# Mutating a minibinder against a bacterial nucleotidyltransferase domain protein

A tryptophan in a loop just beyond one of the target's helices was the landmark of this site. From there, the surface of the target, a bacterial nucleotidyltransferase domain protein, ran across nonpolar side chains to strands bearing aspartates. The binder was a helical miniprotein of 64 residues.

Target sequence: MNAAMRDRQDIVNKIKESLVKVYNPSSIYIFVSYAWGTPDEDSDLDFAVIVPDSDLTMAERIRLSYKDLWGIGIPTDILVYTESEIQERLQYKSSLQYKIIHEGSKIYEAA

Starting binder: SKKEKRIVKRILKRKLKRHIDNGYTKEEAVEVVAFFYFQSKRYREILGIGKKKGFVKYVKSLLQ

Folding the sequences together gives this model.
Amino acid sequence: MNAAMRDRQDIVNKIKESLVKVYNPSSIYIFVSYAWGTPDEDSDLDFAVIVPDSDLTMAERIRLSYKDLWGIGIPTDILVYTESEIQERLQYKSSLQYKIIHEGSKIYEAA
Amino acid sequence: SKKEKRIVKRILKRKLKRHIDNGYTKEEAVEVVAFFYFQSKRYREILGIGKKKGFVKYVKSLLQ
Repeated sequence: MNAAMRDRQDIVNKIKESLVKVYNPSSIYIFVSYAWGTPDEDSDLDFAVIVPDSDLTMAERIRLSYKDLWGIGIPTDILVYTESEIQERLQYKSSLQYKIIHEGSKIYEAA
Repeated sequence: SKKEKRIVKRILKRKLKRHIDNGYTKEEAVEVVAFFYFQSKRYREILGIGKKKGFVKYVKSLLQ
């Protein structure tokens, strides 16, 4: 368990560094969707990247990461929101975005 | 194994649904899920799918 957690932390840090490079974001959150319990070494890693603004569709935003995230070797999911999109959806406590901000872990914040 | 295949299928379906619920088209959801999950050697081994085109086709089939 501890070795698997250290390996996951190293992978999380590498993904974070890539996302910062690609998006220059305001913040990044990591969150876990549980199917049947606690994460294991093959559990999904879910990231929410929050950028100040964007003229791109959600799919276009995620495509910007493809070159830098190619070869990470683990299952992951990346969601890219603008600050205004997050603010709009935080008014709905059942939204995924509300869960990300309140139940997730902020792993990066711009100075 | 057949148990592992069922678990992987359930996980991929959940990811597809989450993207579609977030406003992705079906085609976009398949593209994104396949891109990230094809990179997992474990997922490729469980599904018995070693090629990107086959993996994309498999993910697409999960939308029915």

All structures and binding effects described here were computed, and none was measured in an experiment. Each round altered the template, meaning the best design up to that point, and was judged against it.

## Round 1: p.Phe36Ile

Phe36, in the binder's second helix, lay against target Ile62, Leu69, Thr76 and Ile78. Isoleucine was predicted to be harmful there. It touched target Pro75, Thr76 and Asp77 instead, suggesting that a short, branched side chain could not span the hydrophobic patch.

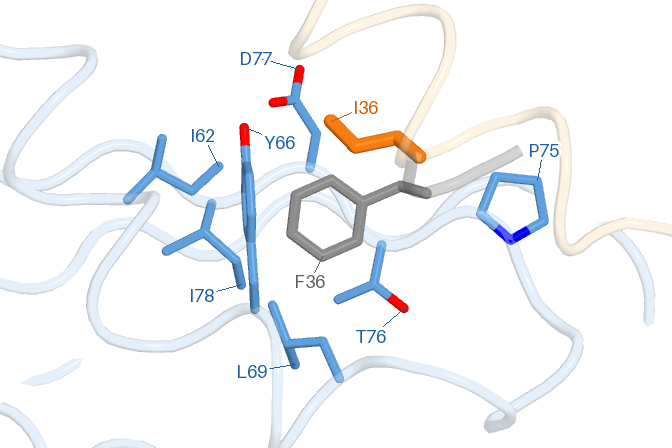
Binder p.Phe36Ile near target Ile62, Leu69, Thr76 and Ile78, with the old side chain gray, the new one orange and target residues blue. These views use one predicted model apiece and draw its polar contacts as dashes; some don't hold up in repeat predictions, and the text doesn't count them.

## Round 2: p.Phe35Lys

The neighboring binder residue, Phe35, rested on target Tyr66 and Trp70. The prediction for lysine was harmful. It still reached both rings, but a flexible, charged chain probably covered them less well than an aromatic face.

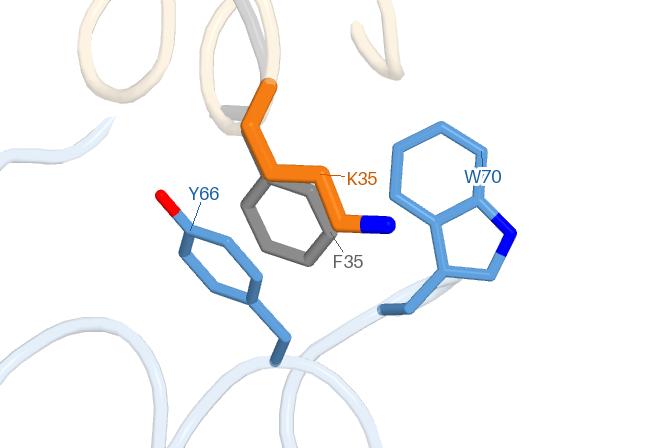
Binder p.Phe35Lys beside target Tyr66 and Trp70.

## Round 3: p.Tyr37Phe

Binder Tyr37, also in the second helix, contacted target Pro75 and Thr76. Removing its hydroxyl was predicted to be harmless, though no improvement, so the template stayed. Phenylalanine kept Pro75 and lost Thr76, which implied that the hydroxyl contributed little.

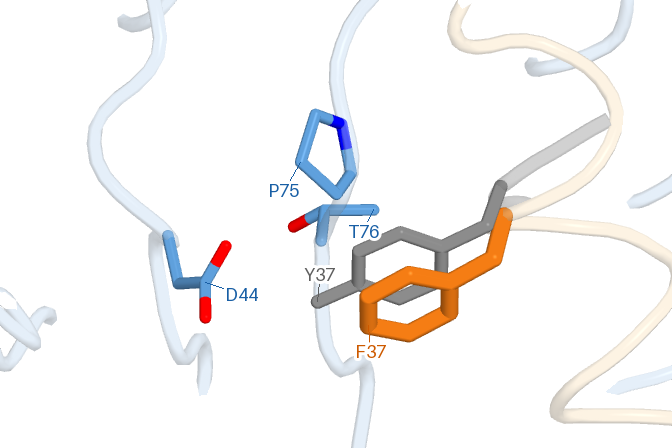
Binder p.Tyr37Phe with target Asp44, Pro75 and Thr76.

## Round 4: p.Arg14Glu

Arg14, in the binder's first helix, only grazed target Ser33, Tyr34 and Ala35. Reversing its charge was predicted to be helpful, and this design became the template.

Glu14 made no lasting target contact. However, binder Ile7 and Ile11 now met target Tyr34, and binder Arg18 reached target Leu79, while binder Phe38 left target Trp70. The benefit may have been indirect, with glutamate easing repulsion within a very basic helix and letting it settle against the target.

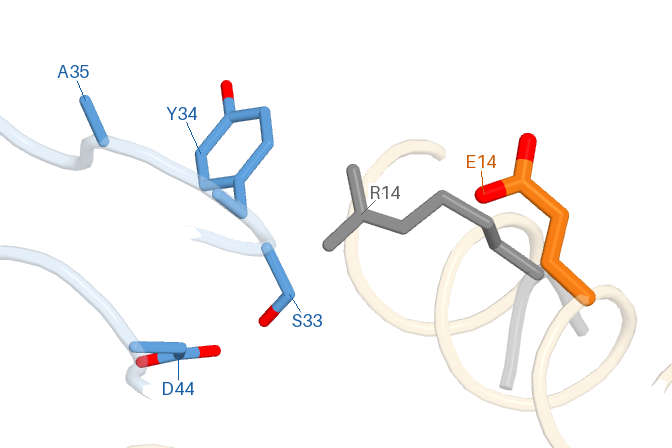
Binder p.Arg14Glu near target Ser33, Tyr34 and Ala35.

## Round 5: p.Lys52Tyr

Lys52, in the binder's fourth helix, had no stable contact with the target. Tyrosine was nonetheless predicted to be harmful. It made no stable contact either, and the small shifts elsewhere did not clearly explain the result.

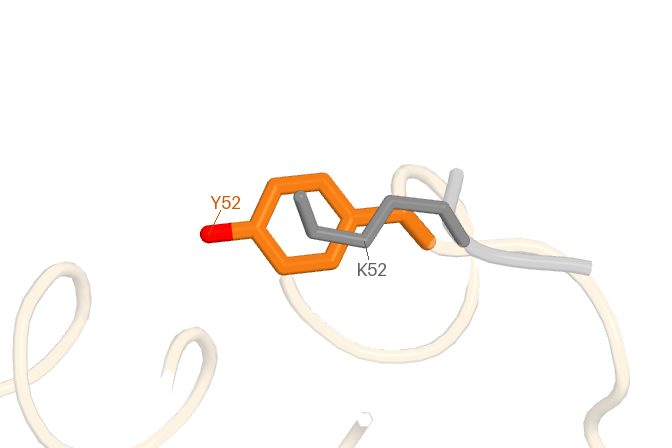
Binder p.Lys52Tyr, with no target residue close enough to be drawn.

## Round 6: p.Val8Arg and p.Tyr24Trp

Val8, in the binder's first helix, touched target Trp36, while Tyr24, in the loop after that helix, covered target Met58, Ala59 and Ile62. Together the mutations were predicted to be harmful.

Arg8 traded its tryptophan contact for a salt bridge to target Asp42, and Trp24 lost Ala59. Binder Ile7 also left target Tyr34 and Trp36. Lost nonpolar packing may have outweighed the new charge pairing, but neither mutation could be blamed individually.

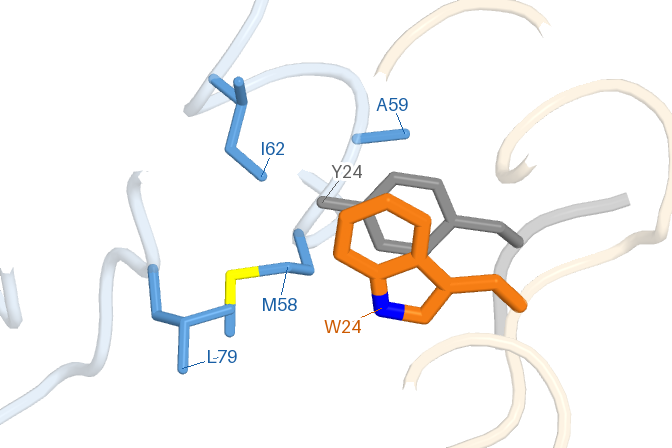
Binder p.Tyr24Trp with target Met58, Ala59 and Ile62.

## Round 7: p.Lys15Asn

From the first helix, binder Lys15 formed a salt bridge with target Asp46 and lay against Asp77. Asparagine was predicted to be severely harmful. The bridge vanished, Asp77 was scarcely reached, and binder Ile7 and Ile11 came off target Tyr34. This acidic patch apparently called for a long, positively charged side chain.

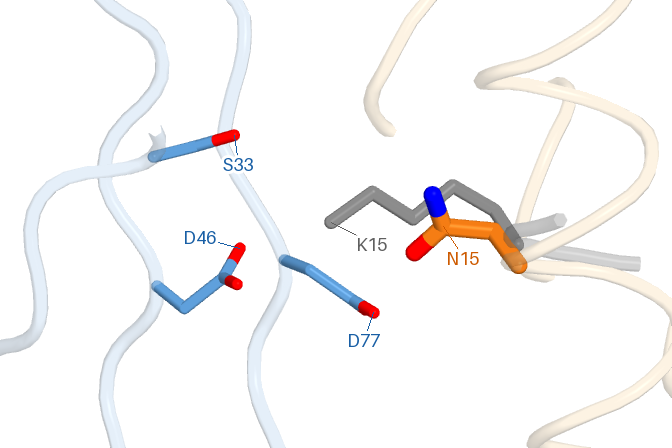
Binder p.Lys15Asn facing target Ser33, Asp46 and Asp77.

## Round 8: p.Ile7Met

Near the binder's amino terminus, Ile7 nestled against target Tyr34 and Trp36. The exchange for methionine came out as harmful in the prediction. Met7 held neither ring steadily, so hydrophobicity alone seemed insufficient, and isoleucine's compact, branched shape probably mattered.

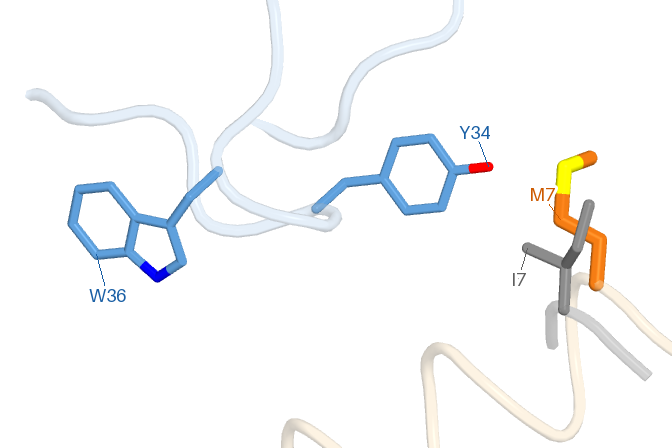
Binder p.Ile7Met near target Tyr34 and Trp36.

## Round 9: p.Glu28Arg

Glu28, early in the binder's second helix, touched target Ala59 and formed a salt bridge with Arg63. Arginine was predicted to be very harmful. The model could not place this variant with confidence, leaving its contacts unknown. Repulsion from target Arg63, where there had been attraction, was a plausible cause.

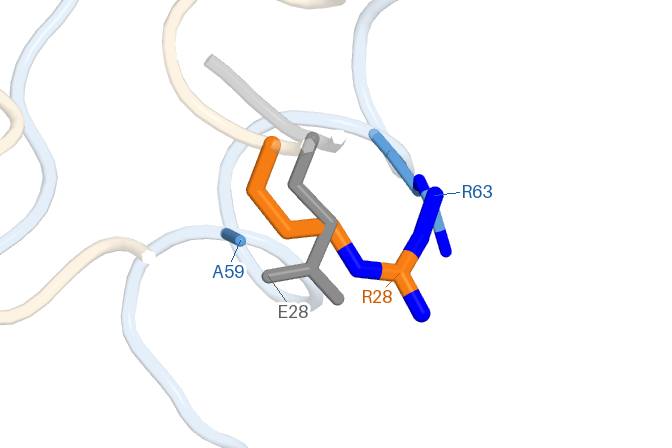
Binder p.Glu28Arg with target Ala59 and Arg63.

## Round 10: p.Phe36Met

In the current template, binder Phe36 contacted target Ile62, Tyr66, Leu69, Thr76 and Ile78. Methionine was predicted to be a harmful replacement. It retained only Tyr66 and Ile78, and binder Gln39 lost its hydrogen bond to the backbone of target Leu69. As with isoleucine, an aliphatic chain seemed unable to match the ring's coverage.

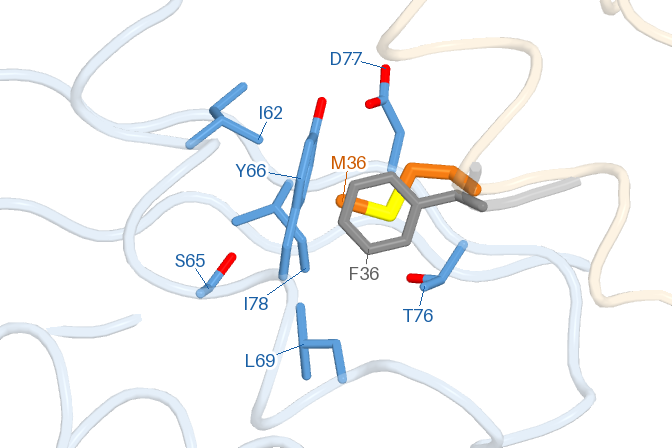
Binder p.Phe36Met among target Ile62, Tyr66, Leu69, Thr76 and Ile78.

## Round 11: p.Arg18Asn and p.Phe35Glu

Arg18, in the binder's first helix, paired with target Asp46 and Asp77 and leaned on Leu79 and Leu96. Binder Phe35 still sat on target Tyr66 and Trp70. The combination was predicted to be strongly harmful.

Asn18 kept only Leu96, and Glu35 only Tyr66. Losing the salt bridges and uncovering the tryptophan could each have been costly, and their shares could not be separated.

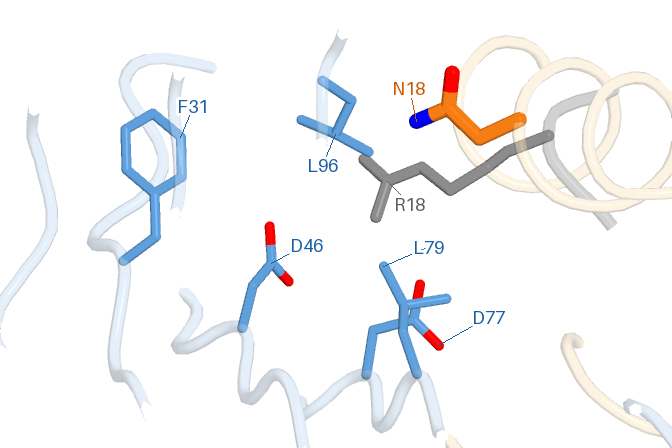
Binder p.Arg18Asn near target Asp46, Asp77, Leu79 and Leu96.

## Round 12: p.Asn22Leu and p.Phe35Trp

Asn22, near the end of the binder's first helix, touched target Met58, and binder Phe35 lay on target Tyr66 and Trp70. This pair was predicted to be helpful, and both mutations entered the template.

Leu22 added target Leu79 to the Met58 contact, while Trp35 kept both aromatic partners and reached Leu69. Binder Lys15 also gained a salt bridge to target Asp77. Broader hydrophobic coverage was the likely benefit, although neither mutation was tested alone.

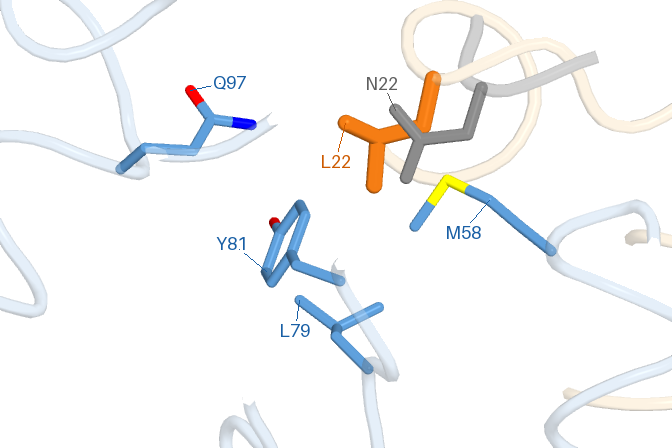
Binder p.Asn22Leu with target Met58, Leu79 and Tyr81.

## Round 13: p.Tyr24Leu

The binder's loop residue Tyr24 now rested on target Met58 and Ala59. A helpful effect was predicted for leucine, which was carried forward.

Leu24 kept the same partners, while nearby Leu22 moved from target Met58 to Tyr81 and binder Lys15 lost its bridge to target Asp77. A smaller side chain may have let this corner fit more comfortably, a reading consistent with the earlier design containing the bulkier Trp24.

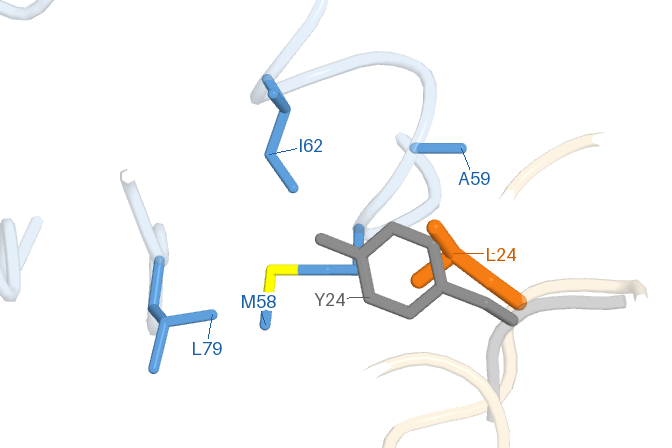
Binder p.Tyr24Leu near target Met58, Ala59 and Leu79.

## Round 14: p.Tyr43His

Tyr43, in the binder's third helix, contacted target Trp36 and Pro75 and made a hydrogen bond to Asp44. Histidine was predicted to be harmful. Only the Pro75 contact survived, probably because the smaller ring lacked tyrosine's reach. Binder Tyr37 picked up a hydrogen bond to target Asp44, apparently without making up the loss.

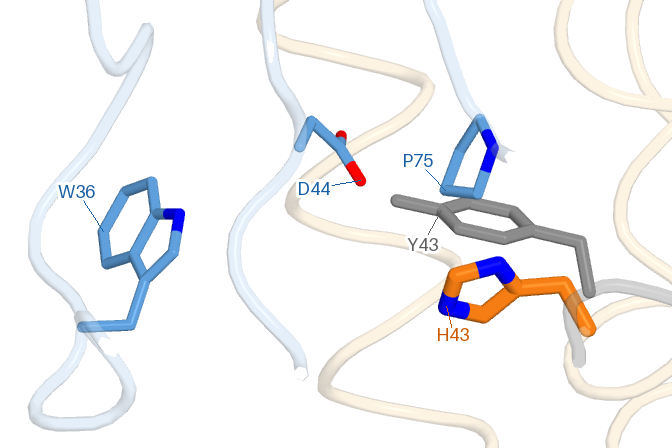
Binder p.Tyr43His with target Trp36, Asp44 and Pro75.

## Round 15: p.Leu22Pro

Binder Leu22 sat against target Leu79 and Tyr81. For proline, the predicted effect was harmful. Pro22 touched only target Met58, and a new salt bridge between binder Asp21 and target Arg89 did not rescue the design. Proline offered less nonpolar reach and, lacking a backbone amide hydrogen, may have distorted the end of the helix.

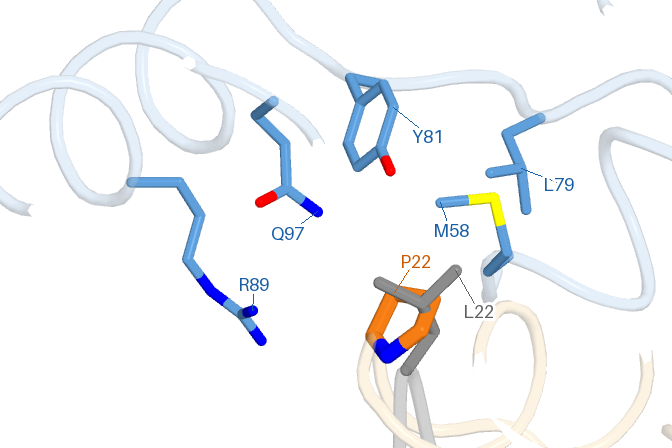
Binder p.Leu22Pro near target Met58, Leu79, Tyr81 and Arg89.

## Round 16: p.Ile7Phe and p.Gln39Trp

Binder Ile7 lay on target Tyr34 and Trp36. Gln39, in the binder's second helix, touched target Trp70 and made hydrogen bonds to the backbone of Gly71 and Ile72. Installing both aromatics was predicted to be highly harmful.

Phe7, like methionine before it, found no steady partner, and binder Val8 and Ile11 lost target Trp36. Trp39 kept Trp70 but gave up the backbone bonds, which probably depended on glutamine's amide. Either mutation, or both, could have driven the decline.

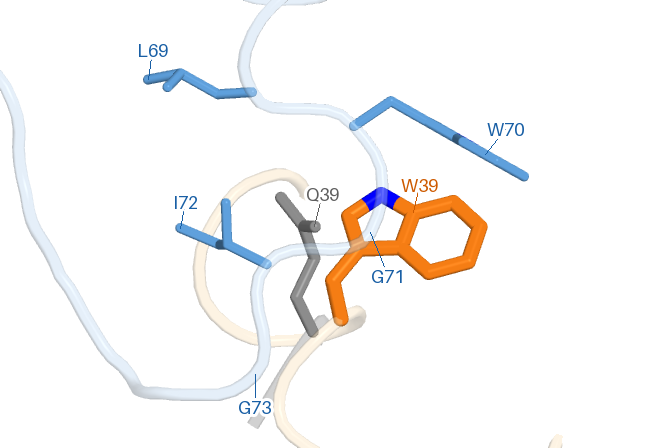
Binder p.Gln39Trp beside target Trp70, Gly71 and Ile72.

## Round 17: p.Arg18Leu and p.Glu28Gln

Binder Arg18 bridged to target Asp46 and touched Leu96, while binder Glu28 bridged to target Arg63 and touched Ala59. Neutralizing both was predicted to be harmful.

Leu18 and Gln28 preserved the nonpolar contacts but lost the salt bridges. Binder Lys15 gained one to target Asp77, seemingly too little compensation. The result suggested that charge pairing mattered, without showing which pair mattered more.

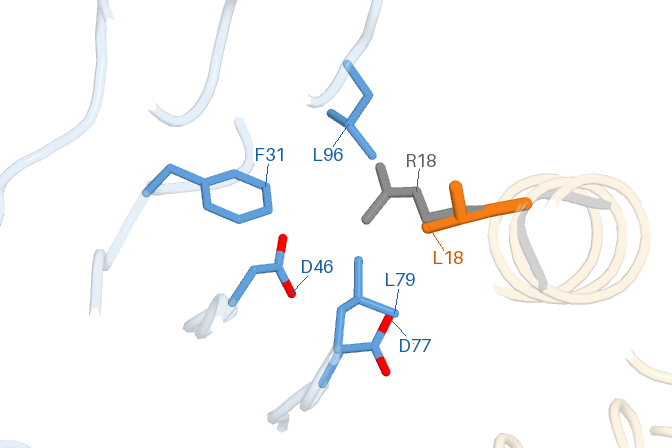
Binder p.Arg18Leu with target Asp46, Asp77 and Leu96.

## Round 18: p.Arg18Tyr

Binder Arg18, with its salt bridge to target Asp46 and its contact with Leu96, was here changed alone. Tyrosine was predicted to be harmful. Like asparagine and leucine, it kept Leu96 and lost the bridge, and binder Lys15 again paired with target Asp77. Across these variants, the missing positive charge was the likeliest shared weakness.

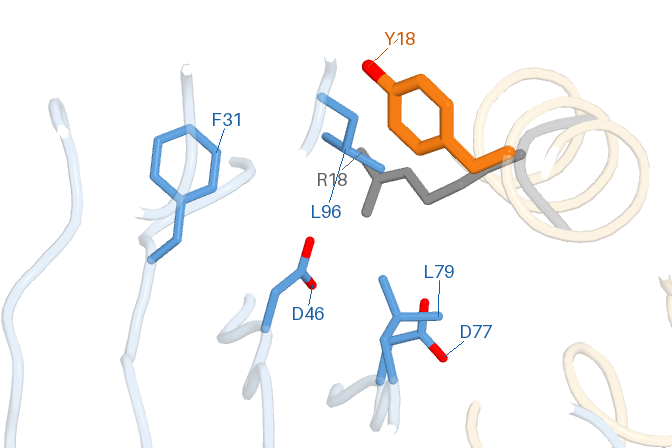
Binder p.Arg18Tyr facing target Asp46, Asp77 and Leu96.

## The resulting design

The best design overall came from round 13 and carried p.Arg14Glu, p.Asn22Leu, p.Tyr24Leu and p.Phe35Trp. It was predicted to be far better than the starting binder, with a confidently modelled interface.

Final binder: SKKEKRIVKRILKEKLKRHIDLGLTKEEAVEVVAWFYFQSKRYREILGIGKKKGFVKYVKSLLQ

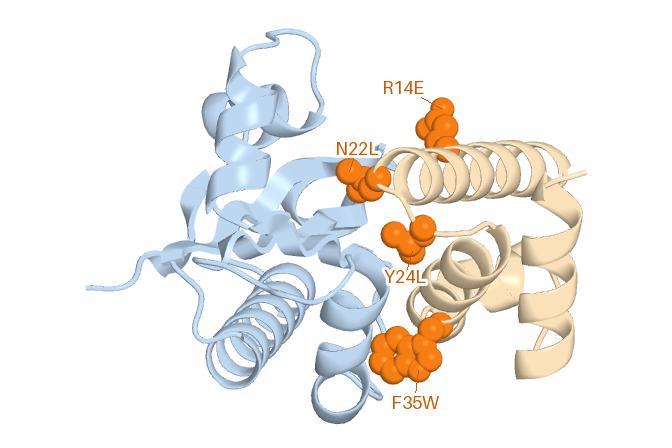
The whole final complex, with the target pale blue, the binder pale orange and side chains that differ from the start as orange spheres.

## What the target wanted from a binder

The predictions favored an aromatic center: binder Phe36 across the target patch around Ile62, Leu69 and Ile78, and a large ring at binder position 35 against target Tyr66 and Trp70. Binder Tyr43 suited target Trp36, Asp44 and Pro75, while position 37 accepted tyrosine or phenylalanine. Binder Gln39 linked to the target's loop backbone, though it was never changed alone.

Around that center, they favored complementary charges, with binder Lys15 and Arg18 facing target Asp46, and binder Glu28 facing target Arg63. The largest predicted losses from single mutations came at positions 15 and 28. At the edges, the preferred binder residues were aliphatic: Ile7 on target Tyr34 and Trp36, Leu22 on Leu79 and Tyr81, and Leu24 on Met58 and Ala59. Glutamate was favored over arginine at binder position 14 despite having no steady target partner.

The predictions argued against neutralizing or reversing the paired charges, replacing the central rings with aliphatic or charged side chains, shortening Tyr43, and putting proline at binder position 22. Extra bulk was no dependable gain, and new salt bridges did not rescue designs that had lost nonpolar packing.